A methionine sits among leucines and isoleucines on the helical face of our target, a mobilization protein from Chroococcales.

The target sequence is: MIKKDKSSTKKTEIVIVRVTLQEKKRLNQKALRGGTNVSEWIRRTALDKELPTPKSDRQLYANLLLIYDSLKTLRLQVKDESEEAYKNLDLIQSLLKTMIQRFLNH

The starting minibinder, 81 residues in three helices, is: SDDDDELRRLVSAALSRADDAADSLKKVKNSAIKRSLYNIYVALGGGPGGFDDLDLDEVRDLIKSILDEAYDHVKSIRRSR

Structure prediction before any mutation:
């Protein structure tokens, strides 16, 4: 078990991250909902989350298939409950099918 | 000449429809549908939040991230040709 070494030392270092206007707006909203400022929200979230590793072709393909199959099921579940959701999911599923076919043909 | 333009249009359309789907799904109160969305979120590697904490905006963003990665991957393959 790795010992958790938490120091109460002052925060003395700065990391600068450039974001789009929309990203800044979303970060401000997330920090507000969490009852904190943007800097602290980013720090806590980034330190608590493992960095994504580059995905292999196999992993990307598997993720696309999972989304496709899941949306197919979800589309059937909403069919009698929301025509709007049904149509939106149907369009996404069609686009995903095309993307998956392009992966297979490469 | 540009299959990249066609793929870019497909990705953009899928991202836009993901926003529309999330908005329309927020209006649906069926717990089986919420369960299905939670199962998708977890299967795609979503955060540790529980079923009651499910945020449809986070599910949408995770799916959009996967679509963006697929686009970048296809673009990378075509560039190396």
């Amino acid at each position: 078990m790795i010992k958790k070494d938490k120091s109460s030392t002052k925060k003395t270092e700065i990391v600068i991250v450039r974001v789009t206007l929309q990203e800044k707006k979303r970060l401000n909203q997330k920090a507000l909902r969490g009852g904190t400022n943007v800097s602290e929200w980013i720090r806590r979230t980034a330190l608590d989350k493992e960095l994504p590793t580059p995905k292999s072709d196999r992993q990307l393909y598997a993720n696309l298939l999972l989304i496709y199959d899941s949306l197919k099921t979800l589309r059937l579940q909403v069919k009698d409950e929301s025509e709007e959701a049904y149509k939106n999911l149907d369009l996404i599923q069609s686009l995903l099918k095309t993307m998956i076919q392009r992966f297979l043909n490469h | 000449s540009d299959d990249d333009d066609e793929l870019r249009r497909l990705v953009s359309a899928a991202l836009s429809r993901a926003d529309d789907a999330a908005d329309s799904l927020k209006k649906v109160k069926n717990s089986a549908i919420k369960r299905s969305l939670y199962n998708i979120y977890v299967a795609l590697g979503g955060g540790p939040g529980g079923f009651d904490d499910l945020d449809l905006d986070e599910v949408r963003d995770l799916i959009k991230s996967i679509l963006d990665e697929a686009y970048d991957h296809v673009k990378s393959i075509r560039r190396s040709r």

Every verdict on binding here rests on the assessment of a predicted structure, so both structures and outcomes are computed rather than measured. Each step mutates the best design so far, which I call the template.

## Step 1: L7->A

Carrying L7->A, the binder is predicted to attach less firmly. The mutation trims a leucine in helix 1, but neither version docks reliably, so there are no contacts to explain the loss. We keep L7.

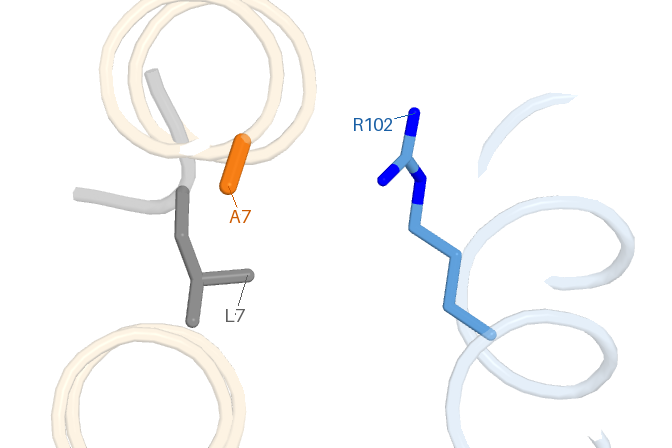
L7->A near target R102, with the old side chain gray, the new one orange and target residues blue. Only one of the repeated predictions is pictured each time, with dashes for its possible hydrogen bonds; a bond that most other predictions lack is treated as absent in the text.

## Step 2: D55->W/E69->H

Relative to the template, D55->W/E69->H is expected to bind worse. Aromatic rings replace acids in a loop and in helix 3, and the binder's placement remains uncertain. Neither mutation can be blamed alone, and both are dropped.

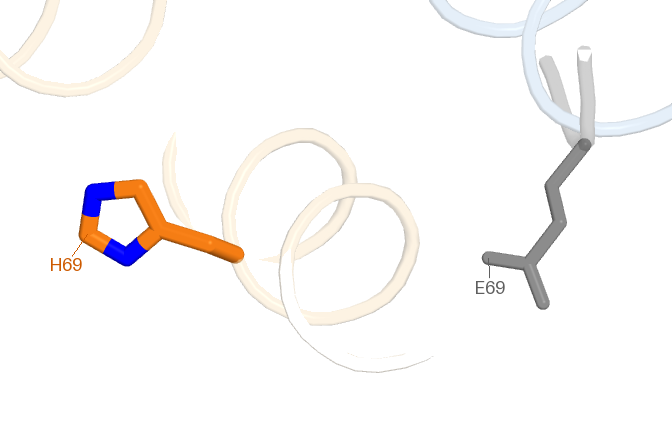
E69->H, with no target residue close enough to draw.

## Step 3: I66->V/Y71->L

The I66->V/Y71->L form grips the target more tightly in the prediction and becomes the template. We now have a credible complex, with V66 of helix 3 against target N63, L64 and I67. Binder L71 makes no lasting contact. The smaller side chains may let the helix seat better, though I cannot separate their contributions.

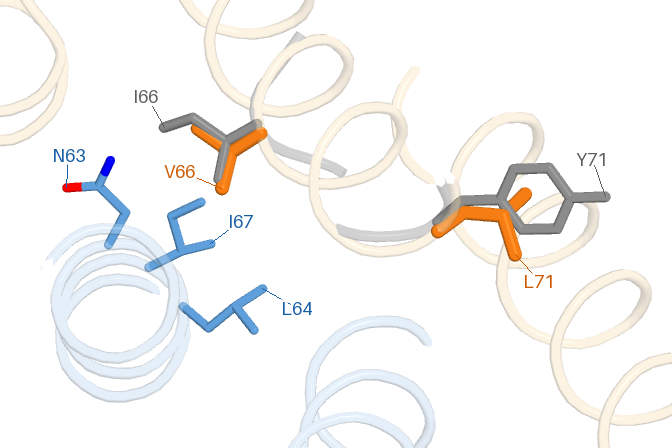
I66->V/Y71->L with target N63, L64 and I67.

## Step 4: V11->A

With V11->A, the binder is computed to bind less readily. V11, in helix 1, rests on target M99, whereas the alanine variant has no dependable placement. Alanine is probably too short to reach the methionine, and valine stays.

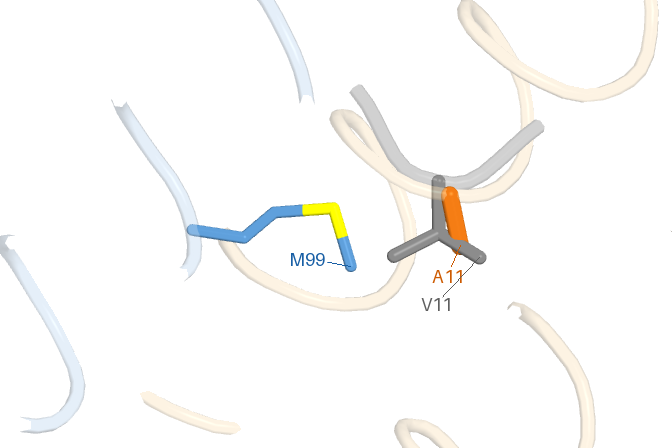
V11->A beside target M99.

## Step 5: L44->Y

Carrying L44->Y, the binder is expected to hold on less firmly. L44 lets helix 2 meet target L66 and I67, and with tyrosine the docking becomes uncertain. A bulky ring with a hydroxyl may fit this aliphatic patch poorly, so we retain leucine.

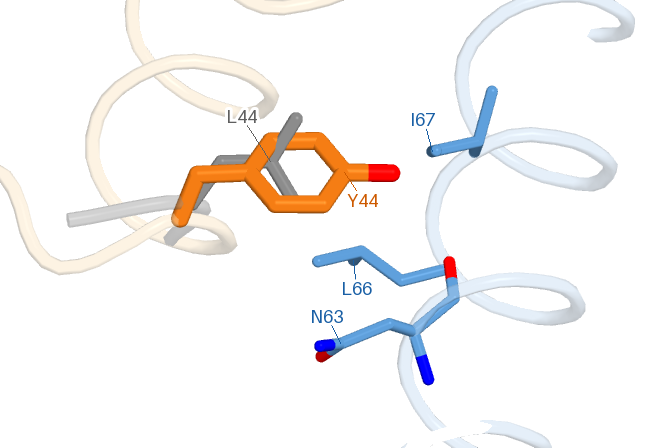
L44->Y with target N63, L66 and I67.

## Step 6: E58->A

Against the template, E58->A is predicted to bind better, and we carry it forward. Neither side chain steadily touches the target, so contacts do not explain the gain. Alanine might stabilize helix 3 or ease repulsion in an acidic stretch of the binder.

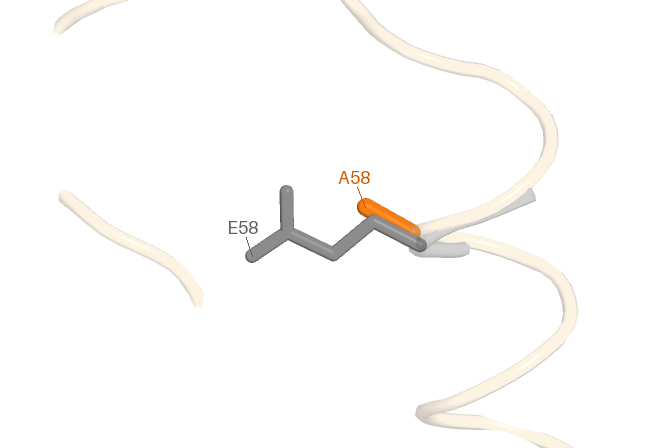
E58->A, with no target residue near enough to show.

## Step 7: I77->K

The I77->K form has a looser predicted grip. In helix 3, isoleucine's contact with target H106 gives way to a lysine salt bridge with target D57, while binder V66 loses target L64. The ion pair apparently fails to repay the lost packing, and I77 remains.

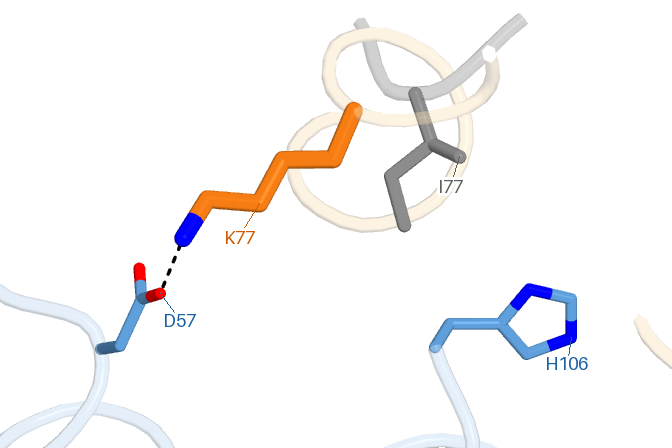
I77->K with target D57 and H106.

## Step 8: L44->M

With L44->M, the modelled binder engages far less readily. In this template L44 lies against target N63, L66 and I67; methionine leaves no convincing complex and is discarded. Since tyrosine also loses here, I suspect the patch needs leucine's compact, branched shape as well as its hydrophobicity.

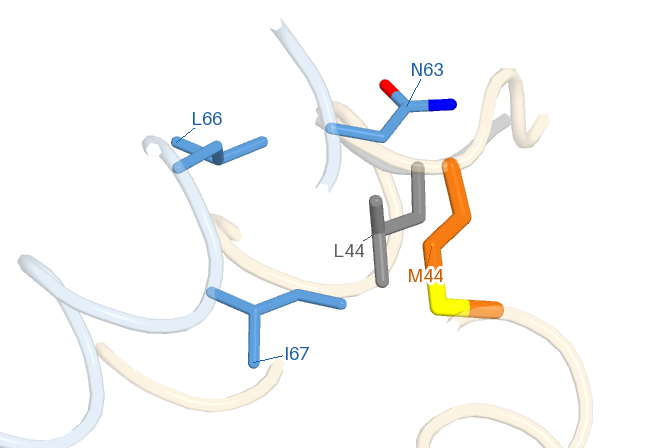
L44->M with target N63, L66 and I67.

## Step 9: I63->P

Carrying I63->P, the binder is predicted to attach far less firmly. I63 touches target I67, and the variant cannot be placed reliably. Proline lacks the backbone amide hydrogen a helix needs, so it probably distorts helix 3 besides removing that contact. We keep isoleucine.

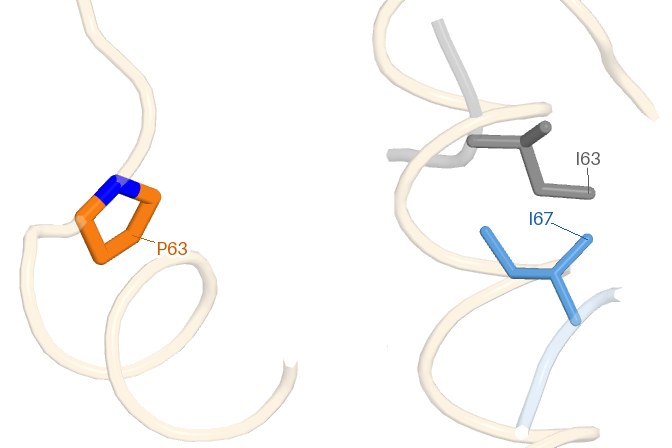
I63->P beside target I67.

## Step 10: H73->A

Relative to the template, H73->A is expected to bind much worse. From helix 3, H73 hydrogen-bonds to target D57 and leans on target L60 and F103. Alanine offers neither a polar group nor a ring, which plausibly explains why the docking loses definition. Histidine stays.

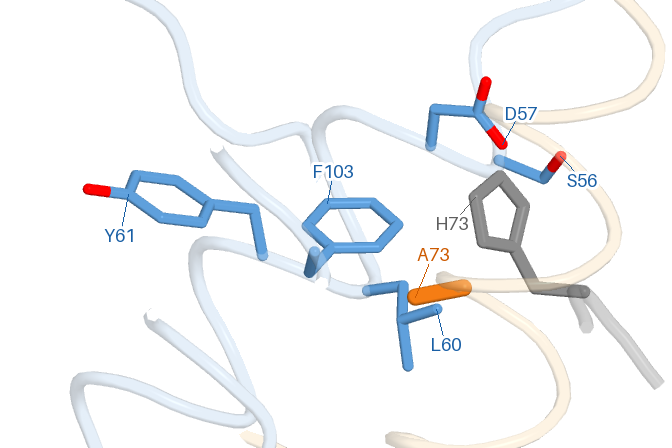
H73->A with target S56, D57, L60, Y61 and F103.

## Step 11: A70->L

The A70->L form is computed to grip more tightly and becomes the template. Alanine reaches only target L60, while leucine extends from helix 3 to target L64, M99 and F103 too. Bridging the target's helices seems to outweigh the contacts lost elsewhere, binder L25 with target A85 and binder I33 with target Q77.

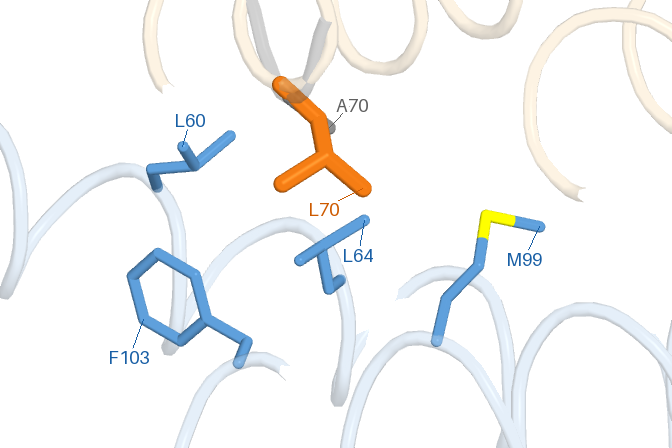
A70->L with target L60, L64, M99 and F103.

## Step 12: A32->G

With A32->G, the binder is predicted to bind far less readily. A32 only grazes target Q77, yet glycine leaves the complex unresolved. So light a contact hardly explains this; more likely, glycine's flexibility frays the start of helix 2. We retain alanine.

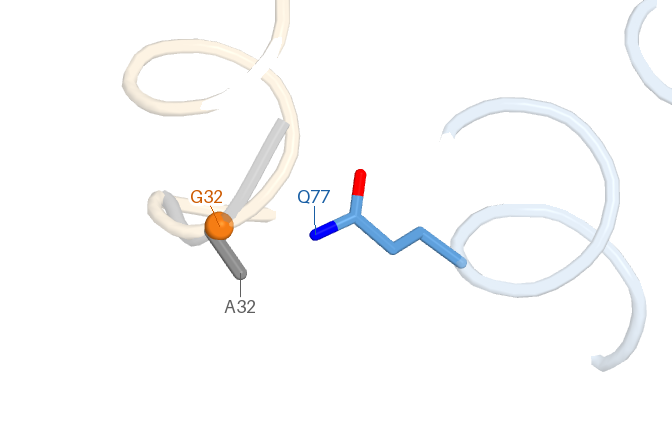
A32->G beside target Q77.

## Step 13: E6->W

Carrying E6->W, the modelled binder attaches much less firmly. E6, in helix 1, lies against target R102, and with tryptophan no reliable arrangement emerges. Losing a negative charge beside the arginine could be responsible, as could the added bulk. Glutamate remains.

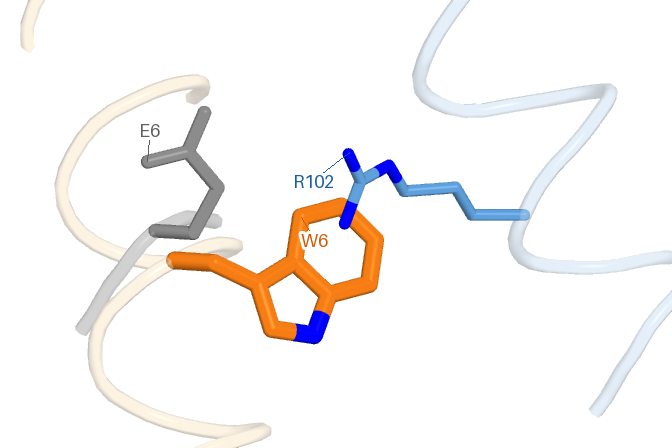
E6->W beside target R102.

## Step 14: R17->S

Compared with the template, R17->S is expected to bind about equally well. Serine keeps arginine's contacts from helix 1 to target L91 and I92, though binder I77 loses target H106. The long, charged side chain seems dispensable in this template, but without a gain we keep R17.

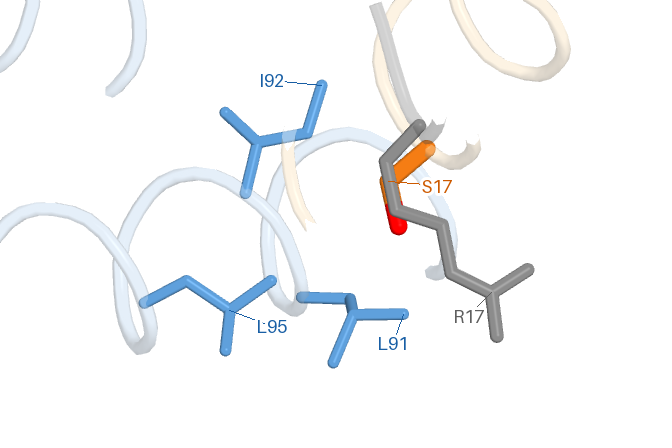
R17->S with target L91, I92 and L95.

## Step 15: A18->F

The A18->F form has a tighter predicted grip and is adopted. Where alanine just brushes target I92, the ring gives helix 1 a proper hydrophobic contact, a likely source of the gain. Binder A21 also picks up target L89, and binder I33 regains target Q77. In exchange, binder D20 and S24 lose hydrogen bonds to target N88, and S24 leaves target E84.

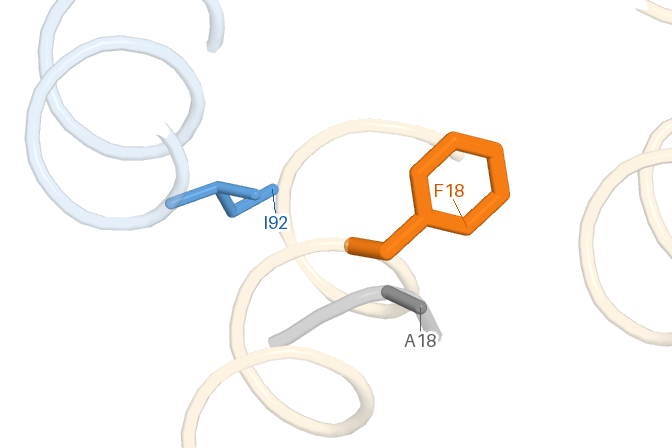
A18->F beside target I92.

## Step 16: F18->D

With F18->D, the binder is computed to bind far less readily. The ring covering target I92 is gone, and so is any trustworthy docking. With phenylalanine ahead of both alanine and aspartate, this position appears to reward nonpolar surface. F18 stays.

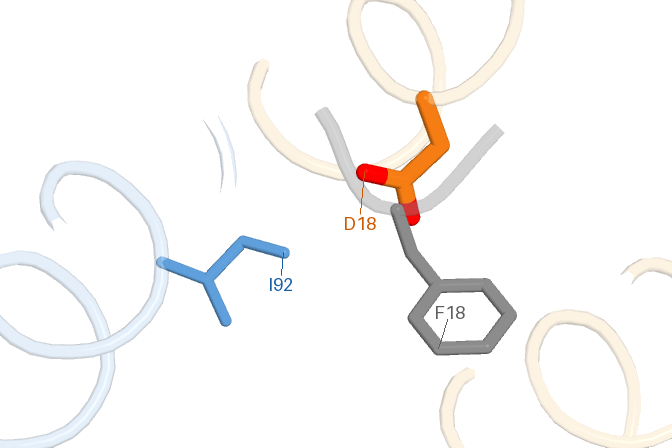
F18->D beside target I92.

## Step 17: A14->Y

Carrying A14->Y, the binder is predicted to attach far less firmly. Alanine touches target L95; tyrosine adds target L71, I92, L96 and M99. Binder D20 and A21 gain target N88 and binder S24 gains target E84, but binder V11 loses target M99. The wider contacts do not explain the result, although the ring may crowd helix 1 out of its seat. We keep alanine.

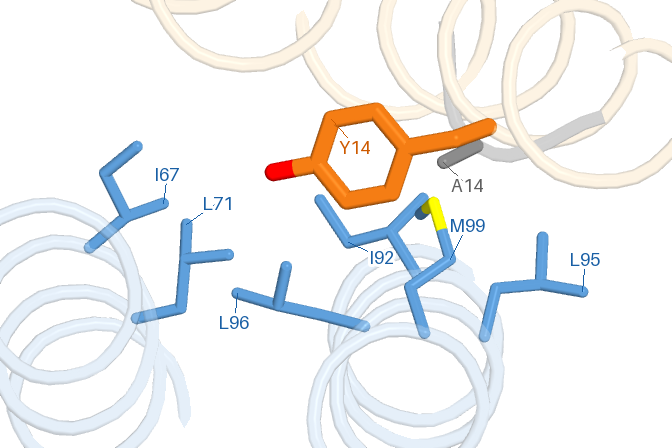
A14->Y with target I67, L71, I92, L95, L96 and M99.

## Step 18: I40->L

Relative to the template, I40->L is expected to bind better, and it is carried forward. This helix 2 position keeps target S70 and now also reaches target I67. Leucine branches farther from the backbone, which may improve the fit, and it generally suits helices better.

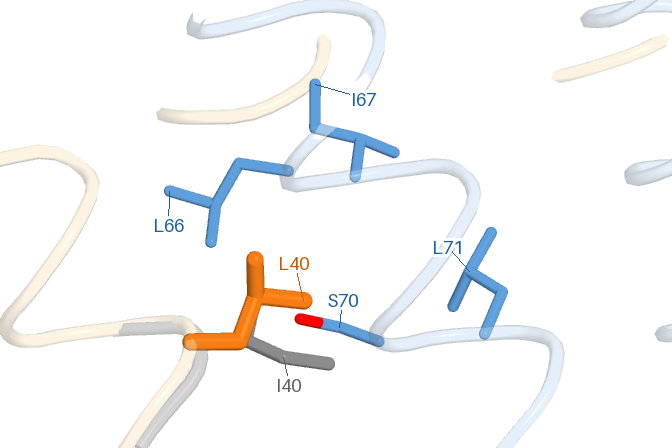
I40->L with target L66, I67, S70 and L71.

## Step 19: S36->K

The S36->K form grips about as tightly in the prediction. Both residues touch target L74 from helix 2, but lysine trades serine's hydrogen bond to target Q77 for contact with target S70 and T73. The exchange looks roughly even, and the template keeps S36.

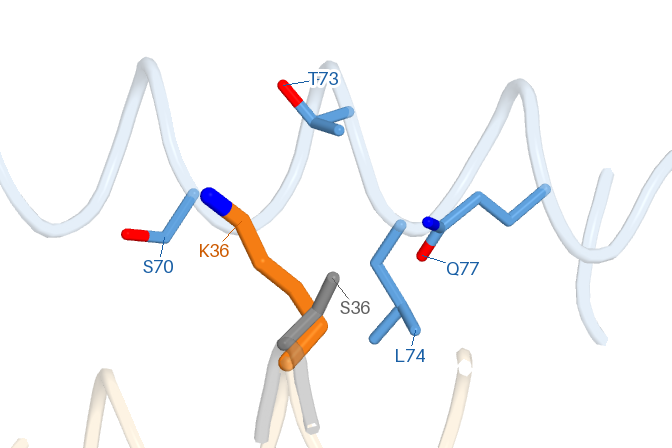
S36->K with target S70, T73, L74 and Q77.

## What the target wants

The best design carries A18->F/I40->L/E58->A/I66->V/A70->L/Y71->L. Its interface is confidently modelled, and it is predicted to bind far better than the start.

Its sequence is: SDDDDELRRLVSAALSRFDDAADSLKKVKNSAIKRSLYNLYVALGGGPGGFDDLDLDAVRDLIKSVLDELLDHVKSIRRSR

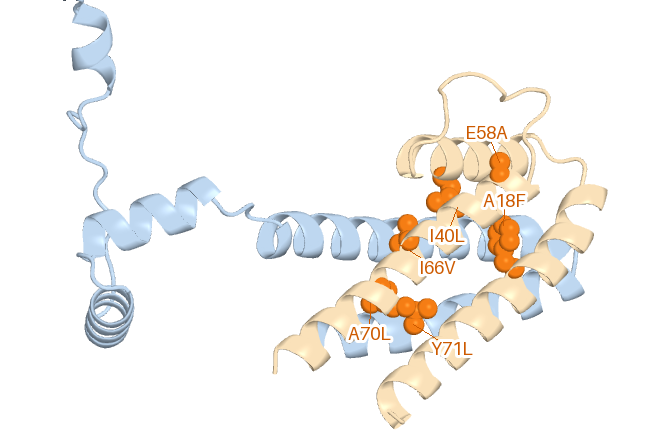
The whole final complex, with the target pale blue, the binder pale orange and side chains that differ from the start as orange spheres.

The predictions favor a largely hydrophobic face built from all three binder helices. On helix 1, L7, L10 and V11 gather around target M99, position 14 does better small against target L95, and an aromatic ring at 18 covers target I92. On helix 2, leucines at 40 and 44 suit the patch around target I67, which binder I63 and V66 meet from helix 3. Farther along, leucine at 70 spans target L60, L64, M99 and F103, and isoleucine at 77 meets target H106.

Among polar binder residues, the predictions favor H73 against target D57 and glutamate over tryptophan at 6, while 17 tolerates serine and 36 lysine. They disfavor shortening 7 or 11 to alanine, tyrosine at 14, tyrosine or methionine at 44, aspartate at 18, lysine at 77, and helix breakers at 32 or 63. Added contacts seem to help only when the side chain fits the space available.